The target is the chromophore lyase CpcS/CpeS from Nostocales, a member of a family that attaches pigments to light-harvesting proteins. The binding site lies mostly on its beta strands, with a few loop residues alongside.

Target sequence: MNIEEFFELSAGKWFAHRTYTDLISKTSEEGKSELIIKSLPIDHPGVIQVCQKYQFDPKQATCSAKLYWDDITKLNQKKTGSMIIVLIPSTESPLLGKFLHQIPESNVSLHLPGSYKIGEDEALTLYVRVGNTYLEERLWFASPNLRMRVSVAKNAGGVSYTSFTSEIRMSDVTTK

The starting design is a 75-residue minibinder that meets this site with a helix and two strands: DSRAFREQYLEIAAKANRLASRKVLKFADEHPGADIRIRFRVYQRGNQLRFTLTLSSDDETVTHVWIFPLKRERR

In silico complex, binder last:
């Protein structure tokens, strides 16, 4: 499975359950959300804008998606959000590359692109470094309708955060 | 329609995620400051869902397995 096929399979609407753990404070929380993943054409204005902010030529992108989420946990703080992700494959391997993500309006000074890898197990691993924090997220399909993810954040003191997420396809809104 | 399967699966996956989180906390307490690698897998075998969690540090690897029965509708 290449990155294009991975994101094509990811398209649709998902119910997600997440358990996340702050390893410094030793606390855990749970959340539920709805997630919509829509493919975007490479010439979409949002894709072009993301590429420009990272100083990448949009023609280098192979696929892109817009993610929309609605956190439906029973907390007082209901959150929605969206993000554009752009995938730029390595010229040396179709299983490696960079990913760019939409940065909220902020006047960011320096944004380094993330990296991705598709392993032999067909899992997608995303790598992001923000300051002294290293983020790693591994995603894979247990079946076409079940996507799993594990996230880890690390700093100088070791692992500071983990999360386990299960995502189940609600319906195939992309089947025309 | 597999709505009943999806609801059952979500409940099982949520339980498995909670169990996995507890094992990560325990492993982290036992290996302070370690770089922890996590592998988590699930697959269905007949009327069972099998979850496998592998936690690794430089010094140690541990594996946890949970098996959950699925209520079937085949009649």
């Amino acid at each position: 499975m290449n990155i294009e096929e991975f994101f094509e399979l990811s398209a649709g609407k998902w119910f997600a359950h997440r358990t996340y753990t702050d390893l410094i404070s030793k606390t855990s929380e749970e959340g539920k959300s709805e997630l919509i993943i829509k493919s975007l054409p490479i010439d979409h204005p949002g894709v072009i804008q993301v590429c420009q902010k990272y100083q990448f030529d949009p023609k280098q992108a192979t696929c892109s998606a817009k993610l929309y989420w609605d956190d439906i946990t029973k907390l007082n703080q209901k959150k929605t959000g969206s993000m554009i992700i752009v995938l730029i494959p390595s010229t040396e391997s179709p299983l490696l590359g960079k990913f760019l993500h939409q940065i909220p309006e902020s006047n960011v000074s320096l944004h380094l692109p993330g990296s991705y890898k598709i392993g032999e197990d067909e899992a997608l691993t995303l790598y992001v470094r923000v300051g002294n924090t290293y983020l790693e997220e591994r995603l894979w399909f247990a079946s076409p309708n079940l996507r799993m993810r594990v996230s880890v954040a690390k700093n100088a003191g070791g692992v500071s955060y983990t999360s386990f997420t299960s995502e189940i396809r609600m319906s195939d809104v992309t089947t025309k | 329609d597999s709505r009943a399967f999806r609801e059952q699966y979500l409940e099982i996956a949520a339980k498995a995620n909670r169990l996995a989180s507890r094992k990560v906390l325990k492993f982290a307490d036992e290996h302070p400051g370690a770089d922890i690698r996590i592998r988590f897998r699930v697959y269905q075998r007949g009327n069972q869902l099998r979850f496998t969690l592998t936690l690794s540090s430089d010094d140690e690897t541990v594996t946890h397995v949970w098996i959950f029965p699925l209520k079937r509708e085949r009649r």

All the structures and outcomes here are computed, with each predicted complex judged at its interface, and none is measured.

Problem: The first round puts methionine in place of the binder's Asp1, a loop residue with no steady target contact. Where does this variant land relative to the running best, for now the starting design?

Solution: Above it in the predictions, so the replacement is kept. Met1 rests against target Asn145 and Ile168, probably because a flexible, nonpolar chain can cover surface that a short, charged one cannot.

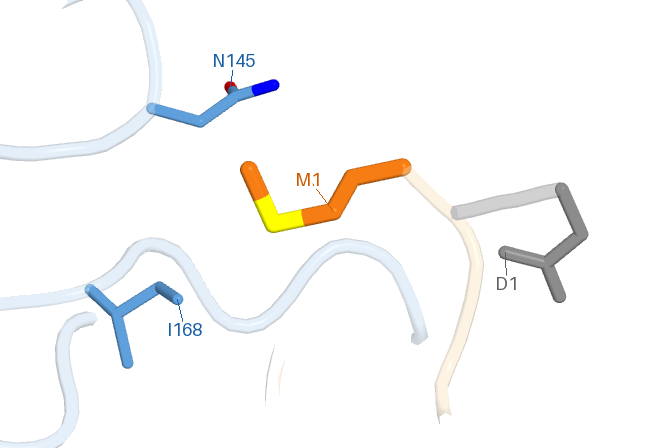
Methionine (orange) in place of Asp1 (gray), with target Asn145 and Ile168 in blue. These views use one predicted model apiece and draw its polar contacts as dashes; a bond that most other predictions lack is treated as absent in the text.

Problem: Next comes glycine in place of Ala13, a binder helix residue that grazes target Ser166. Does this compromise binding?

Solution: It doesn't; predicted binding strengthens greatly, and this becomes the running best. Gly13 still only grazes Ser166, but binder Tyr9 now hydrogen-bonds to target Ser143 and touches target Asn145, while binder Asn17 bonds to the backbone of target His17. Losing the methyl group may let the helix settle closer.

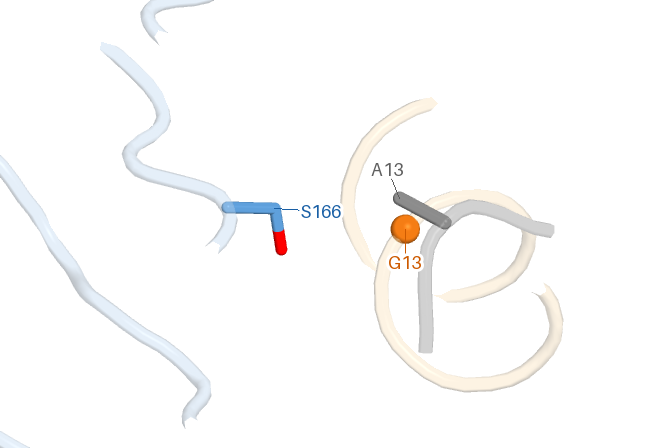
Glycine in place of Ala13, beside target Ser166.

Problem: The binder's helix takes arginine in place of Leu10, which lies against target Phe15 and Ile168. Is this variant worse at binding than the running best?

Solution: No, it is predicted to be about equivalent, and leucine stays. Arginine reaches the same two residues, its long hydrocarbon stem apparently standing in for leucine.

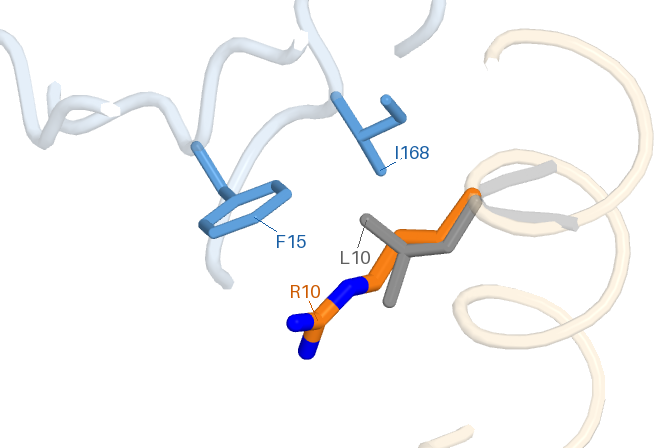
Arginine in place of Leu10, with target Phe15 and Ile168.

Problem: Binder Arg6, also in the helix, leans on target Ile168 and Met170. Which direction does binding move with methionine in its place?

Solution: Sharply downward in the model, so arginine stays. Methionine keeps Ile168 but loses Met170. Binder Tyr9 also parts from target Ser143 and Asn145, and binder Asn17 from target Thr165, suggesting that arginine's reach helps seat the helix.

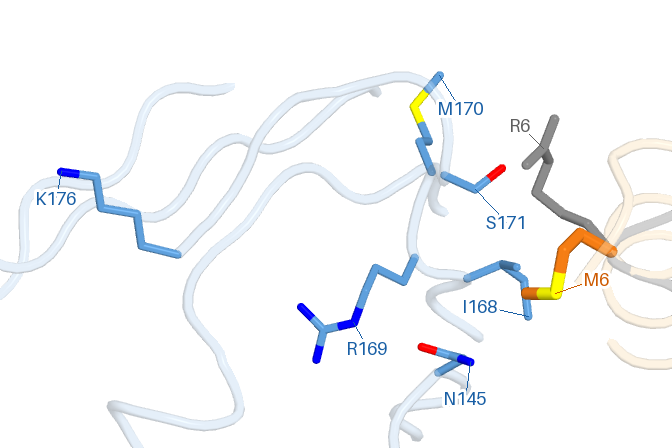
Methionine in place of Arg6, with target residues including Ile168, Met170 and Ser171.

Problem: This round edits the binder's strands, with tyrosine in place of Val42 and isoleucine in place of Leu53. Val42 makes a backbone hydrogen bond to target Trp140 and nestles against Trp140, Ala142 and Met148, while Leu53 meets target Phe164. True or false: this variant would outperform the running best.

Solution: False, it is predicted to underperform badly, and both replacements are dropped. Ile53 still meets Phe164, but Tyr42 trades Trp140 for target Leu146, which binder Leu49 no longer touches. Binder Tyr9 loses target Ser143 and Asn145. The ring may be too bulky, though the two effects cannot be separated.

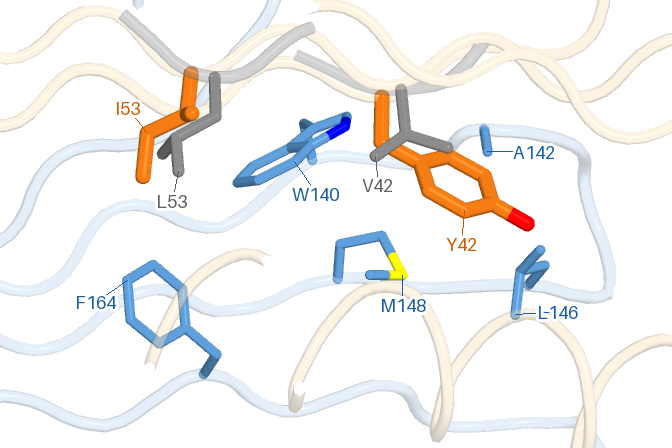
Tyrosine in place of Val42 and isoleucine in place of Leu53, with target Trp140, Ala142, Leu146, Met148 and Phe164.

Problem: From the binder's helix, Tyr9 hydrogen-bonds to target Ser143 and covers target Asn145, Leu146 and Ile168. Does binding survive intact with alanine in its place?

Solution: No, predicted binding weakens severely, and tyrosine stays. Alanine merely brushes Ile168, and a new contact between binder Leu25 and target Leu23 does not compensate. A methyl group seems unable to replace the broad ring and its hydroxyl.

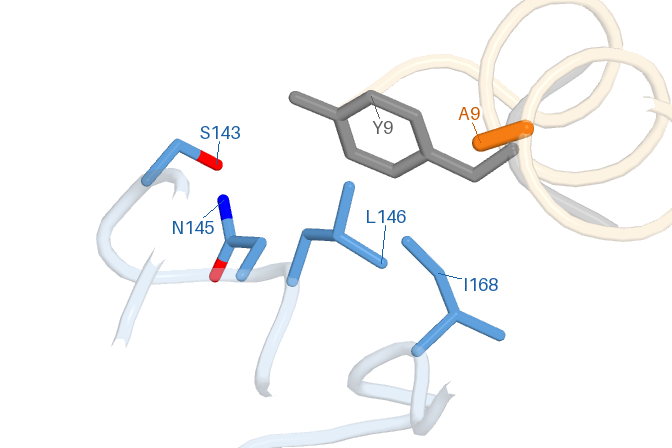
Alanine in place of Tyr9, with target Ser143, Asn145, Leu146 and Ile168.

Problem: Farther along the helix, binder Leu25 sits against target Thr21 and Lys26. Where does a variant with serine in its place land relative to the running best?

Solution: Below it, as computed, so leucine stays. Serine only skims target Thr21 and Leu23, and is probably too short and polar to cover this patch.

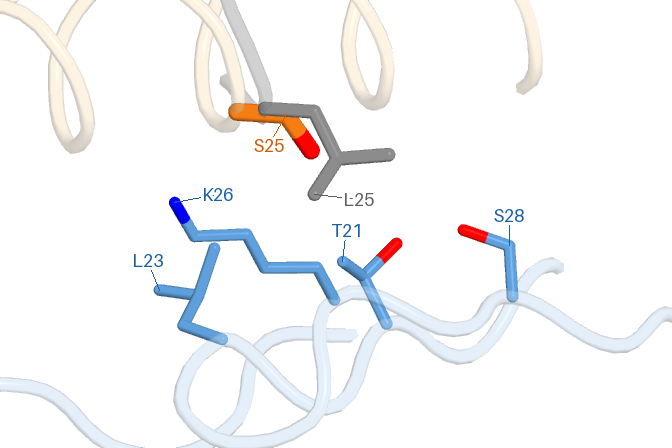
Serine in place of Leu25, with target Thr21, Leu23, Lys26 and Ser28.

Problem: Binder Asp59 lies in a loop, with no lasting target contact. Does lysine in its place compromise binding?

Solution: No, predicted binding is intact, and the running best is unchanged. Lysine finds no steady partner either, so the charge reversal is probably too far from the target to matter.

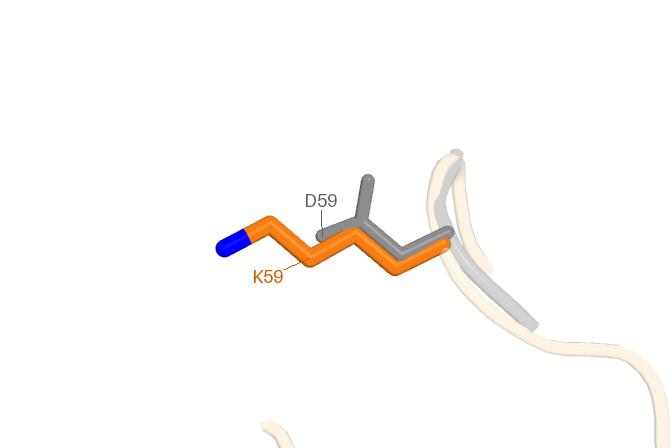
Lysine in place of Asp59, with no target residue near enough to show.

Problem: Another binder loop takes phenylalanine in place of Ile36, which lightly touches target Val159. Is this variant worse at binding than the running best?

Solution: Yes, it is predicted to be worse and is set aside. The ring makes fuller contact with Val159, and binder Met1 and Asp35 settle against target Ile168 and Lys154, respectively. However, binder Tyr9 loses target Ser143 and Asn145, and binder Asn17 loses a hydrogen bond to target His17. The added bulk may shift the whole binder.

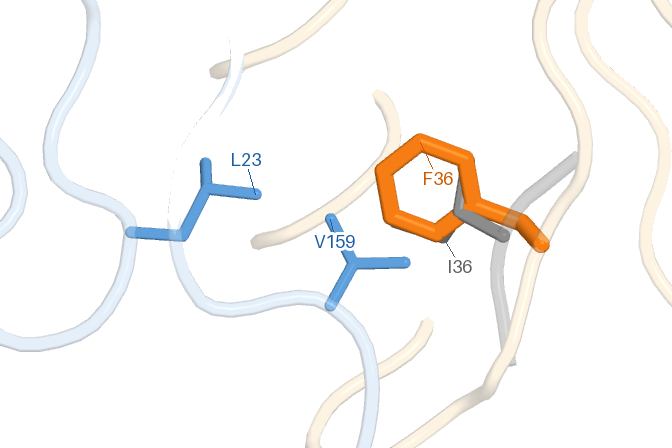
Phenylalanine in place of Ile36, with target Leu23 and Val159.

Problem: The binder's helix takes glycine in place of Tyr9 and tyrosine in place of Ser21. Tyr9 engages target Ser143, Asn145, Leu146 and Ile168, and Ser21 sits against target Thr19. Which direction does binding move?

Solution: Steeply downward in the prediction, and the pair is discarded. The binder cannot be placed reliably, so there are no contacts to interpret. Losing Tyr9 was already costly with alanine, but either replacement could contribute.

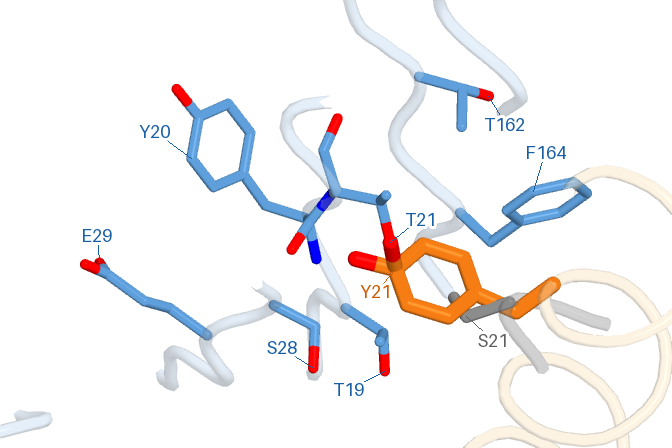
Tyrosine in place of Ser21, with target residues including Thr19, Thr21 and Phe164.

Problem: The binder's first strand takes leucine in place of Val42, which contacts target Trp140, Ala142 and Met148. True or false: this variant would outperform the running best.

Solution: False, the two are expected to roughly tie, so leucine is not adopted. It keeps the backbone bond to Trp140, but its side chain rests only on Met148. A new hydrogen bond from binder Ser21 to target Thr21 may offset the lost packing.

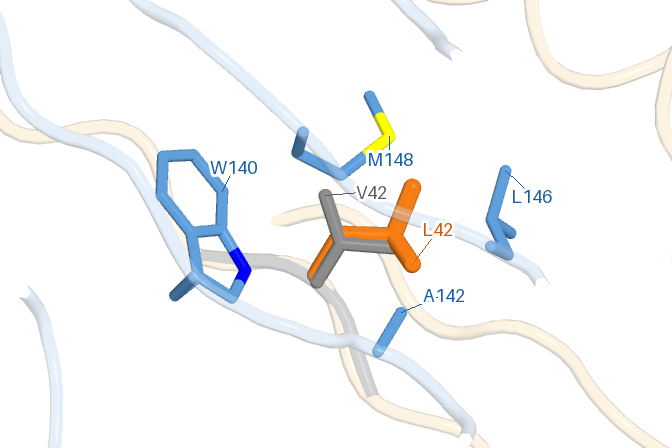
Leucine in place of Val42, with target Trp140, Ala142, Leu146 and Met148.

Problem: This round gives the binder histidine in place of Arg3 and glutamate in place of Arg41. Arg3, in the helix, has no steady target partner, while Arg41, in the first strand, grazes target Trp140. Does binding survive intact?

Solution: No, modelled binding weakens, and both arginines stay. His3 finds no partner, and Glu41 only brushes target Arg138 and Trp140. Binder Met1 picks up target Ile168, but binder Tyr9 loses target Ser143 and Asn145. The local contacts do not explain that shift or single out either replacement.

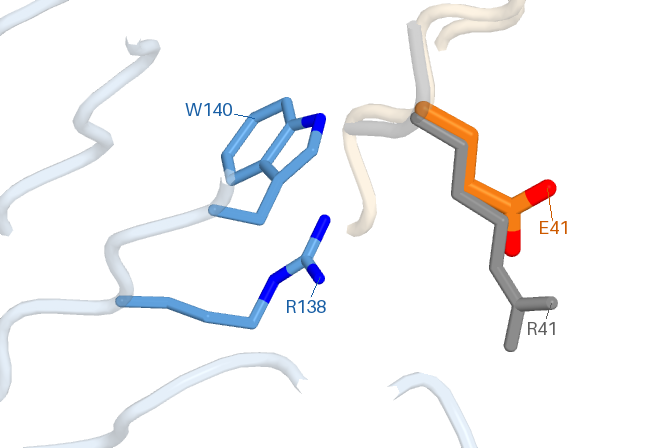
Glutamate in place of Arg41, with target Arg138 and Trp140.

Problem: Now tyrosine in place of Ser21, the binder helix residue against target Thr19, comes alone. Where does this variant land relative to the running best?

Solution: Far below it in the predictions, so serine stays. Again no dependable bound arrangement emerges, even with binder Tyr9 present. There is probably no room for a large ring between the helix and the target's strands.

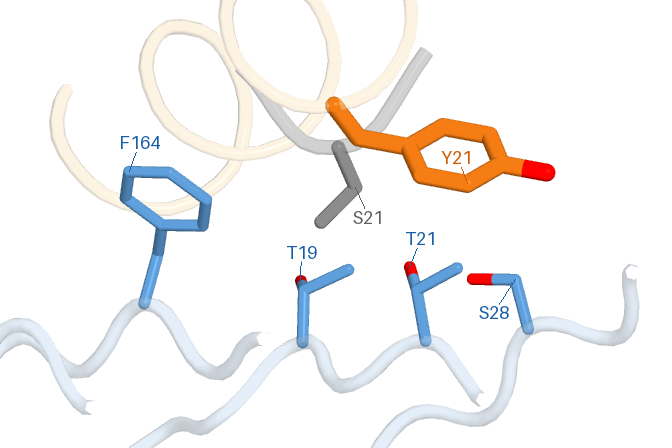
Tyrosine in place of Ser21, with target Thr19, Thr21, Ser28 and Phe164.

Problem: The binder takes asparagine in place of Asp35, a loop residue salt-bridged to target Lys154, and alanine in place of Val42, the strand residue against target Trp140, Ala142 and Met148. Does this compromise binding?

Solution: It doesn't; predicted binding strengthens, and both replacements join the running best. Asn35 has no steady contact, while Ala42 retains the backbone bond and still touches Trp140 and Met148. Binder Gln44 gains contact with target Ser143, and binder Ile38 loses target Phe164. A smaller side chain may let the strand reseat, but neither replacement can be credited alone.

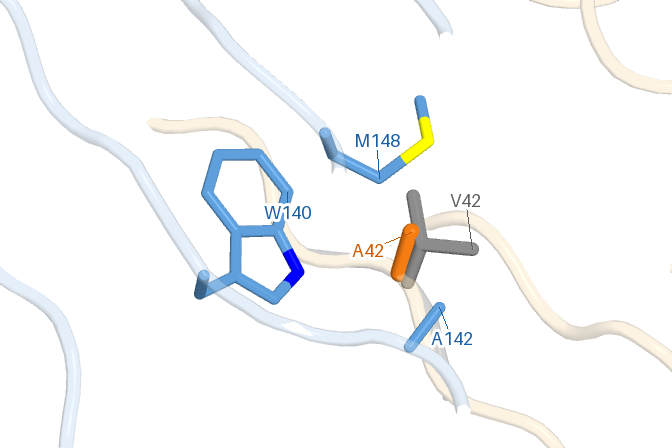
Alanine in place of Val42, with target Trp140, Ala142 and Met148.

Problem: The binder takes aspartate in place of Ala14, a helix residue against target His17, and alanine in place of Leu53, a strand residue against target Phe164. Which direction does binding move?

Solution: Far downward, by prediction, and neither is kept. With no trustworthy placement of the binder, the cause is uncertain. Burying a charge, removing nonpolar packing, or both could be responsible.

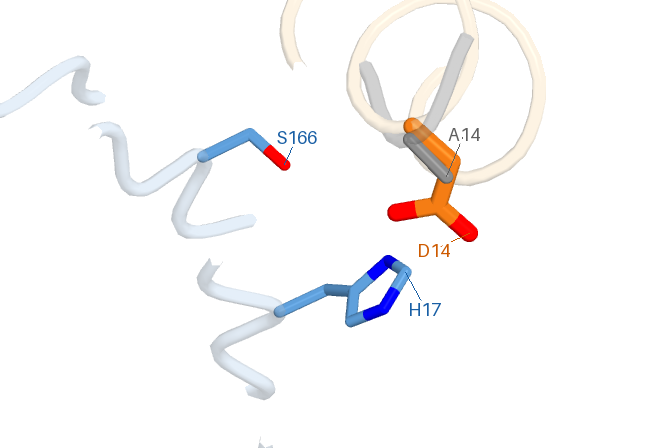
Aspartate in place of Ala14, with target His17 and Ser166.

The overall best design carries Met1, Gly13, Asn35 and Ala42, and its confidently predicted interface ranks far above that of the start: MSRAFREQYLEIGAKANRLASRKVLKFADEHPGANIRIRFRAYQRGNQLRFTLTLSSDDETVTHVWIFPLKRERR

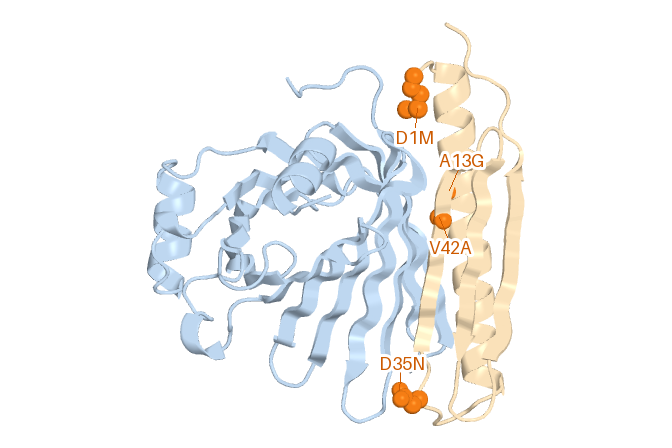
The final complex, with the target pale blue, the binder pale orange and side chains that differ from the start as orange spheres.

Against this target, the predictions favor a binder helix with large side chains toward its ends and small ones at key points between. Arg6 and Tyr9 hold the region around target Ser143, Ile168 and Met170, helped by Met1, while Leu25 covers target Thr21 and Lys26. Binder position 10 accepts leucine or arginine. In the middle, they favor Gly13 and Ser21, and possibly Ala14, flanking the hydrogen bonds of binder Asn17.

On the binder's strands, they favor a small or medium aliphatic residue at position 42 that preserves the backbone bond to target Trp140, with binder Phe40 and Leu53 meeting target Phe164. The salt bridge from binder position 35 appears dispensable, and position 59 takes either charge.

The binder replacements they disfavor are aromatic rings at 21 and 36, methionine at 6, and trimmed side chains at 9 and 25. Tyrosine at 42 and aspartate at 14 are also suspect, though each was tried only in a pair. Many lower-ranked variants lose the bond between binder Tyr9 and target Ser143, so it is worth checking even after a distant replacement.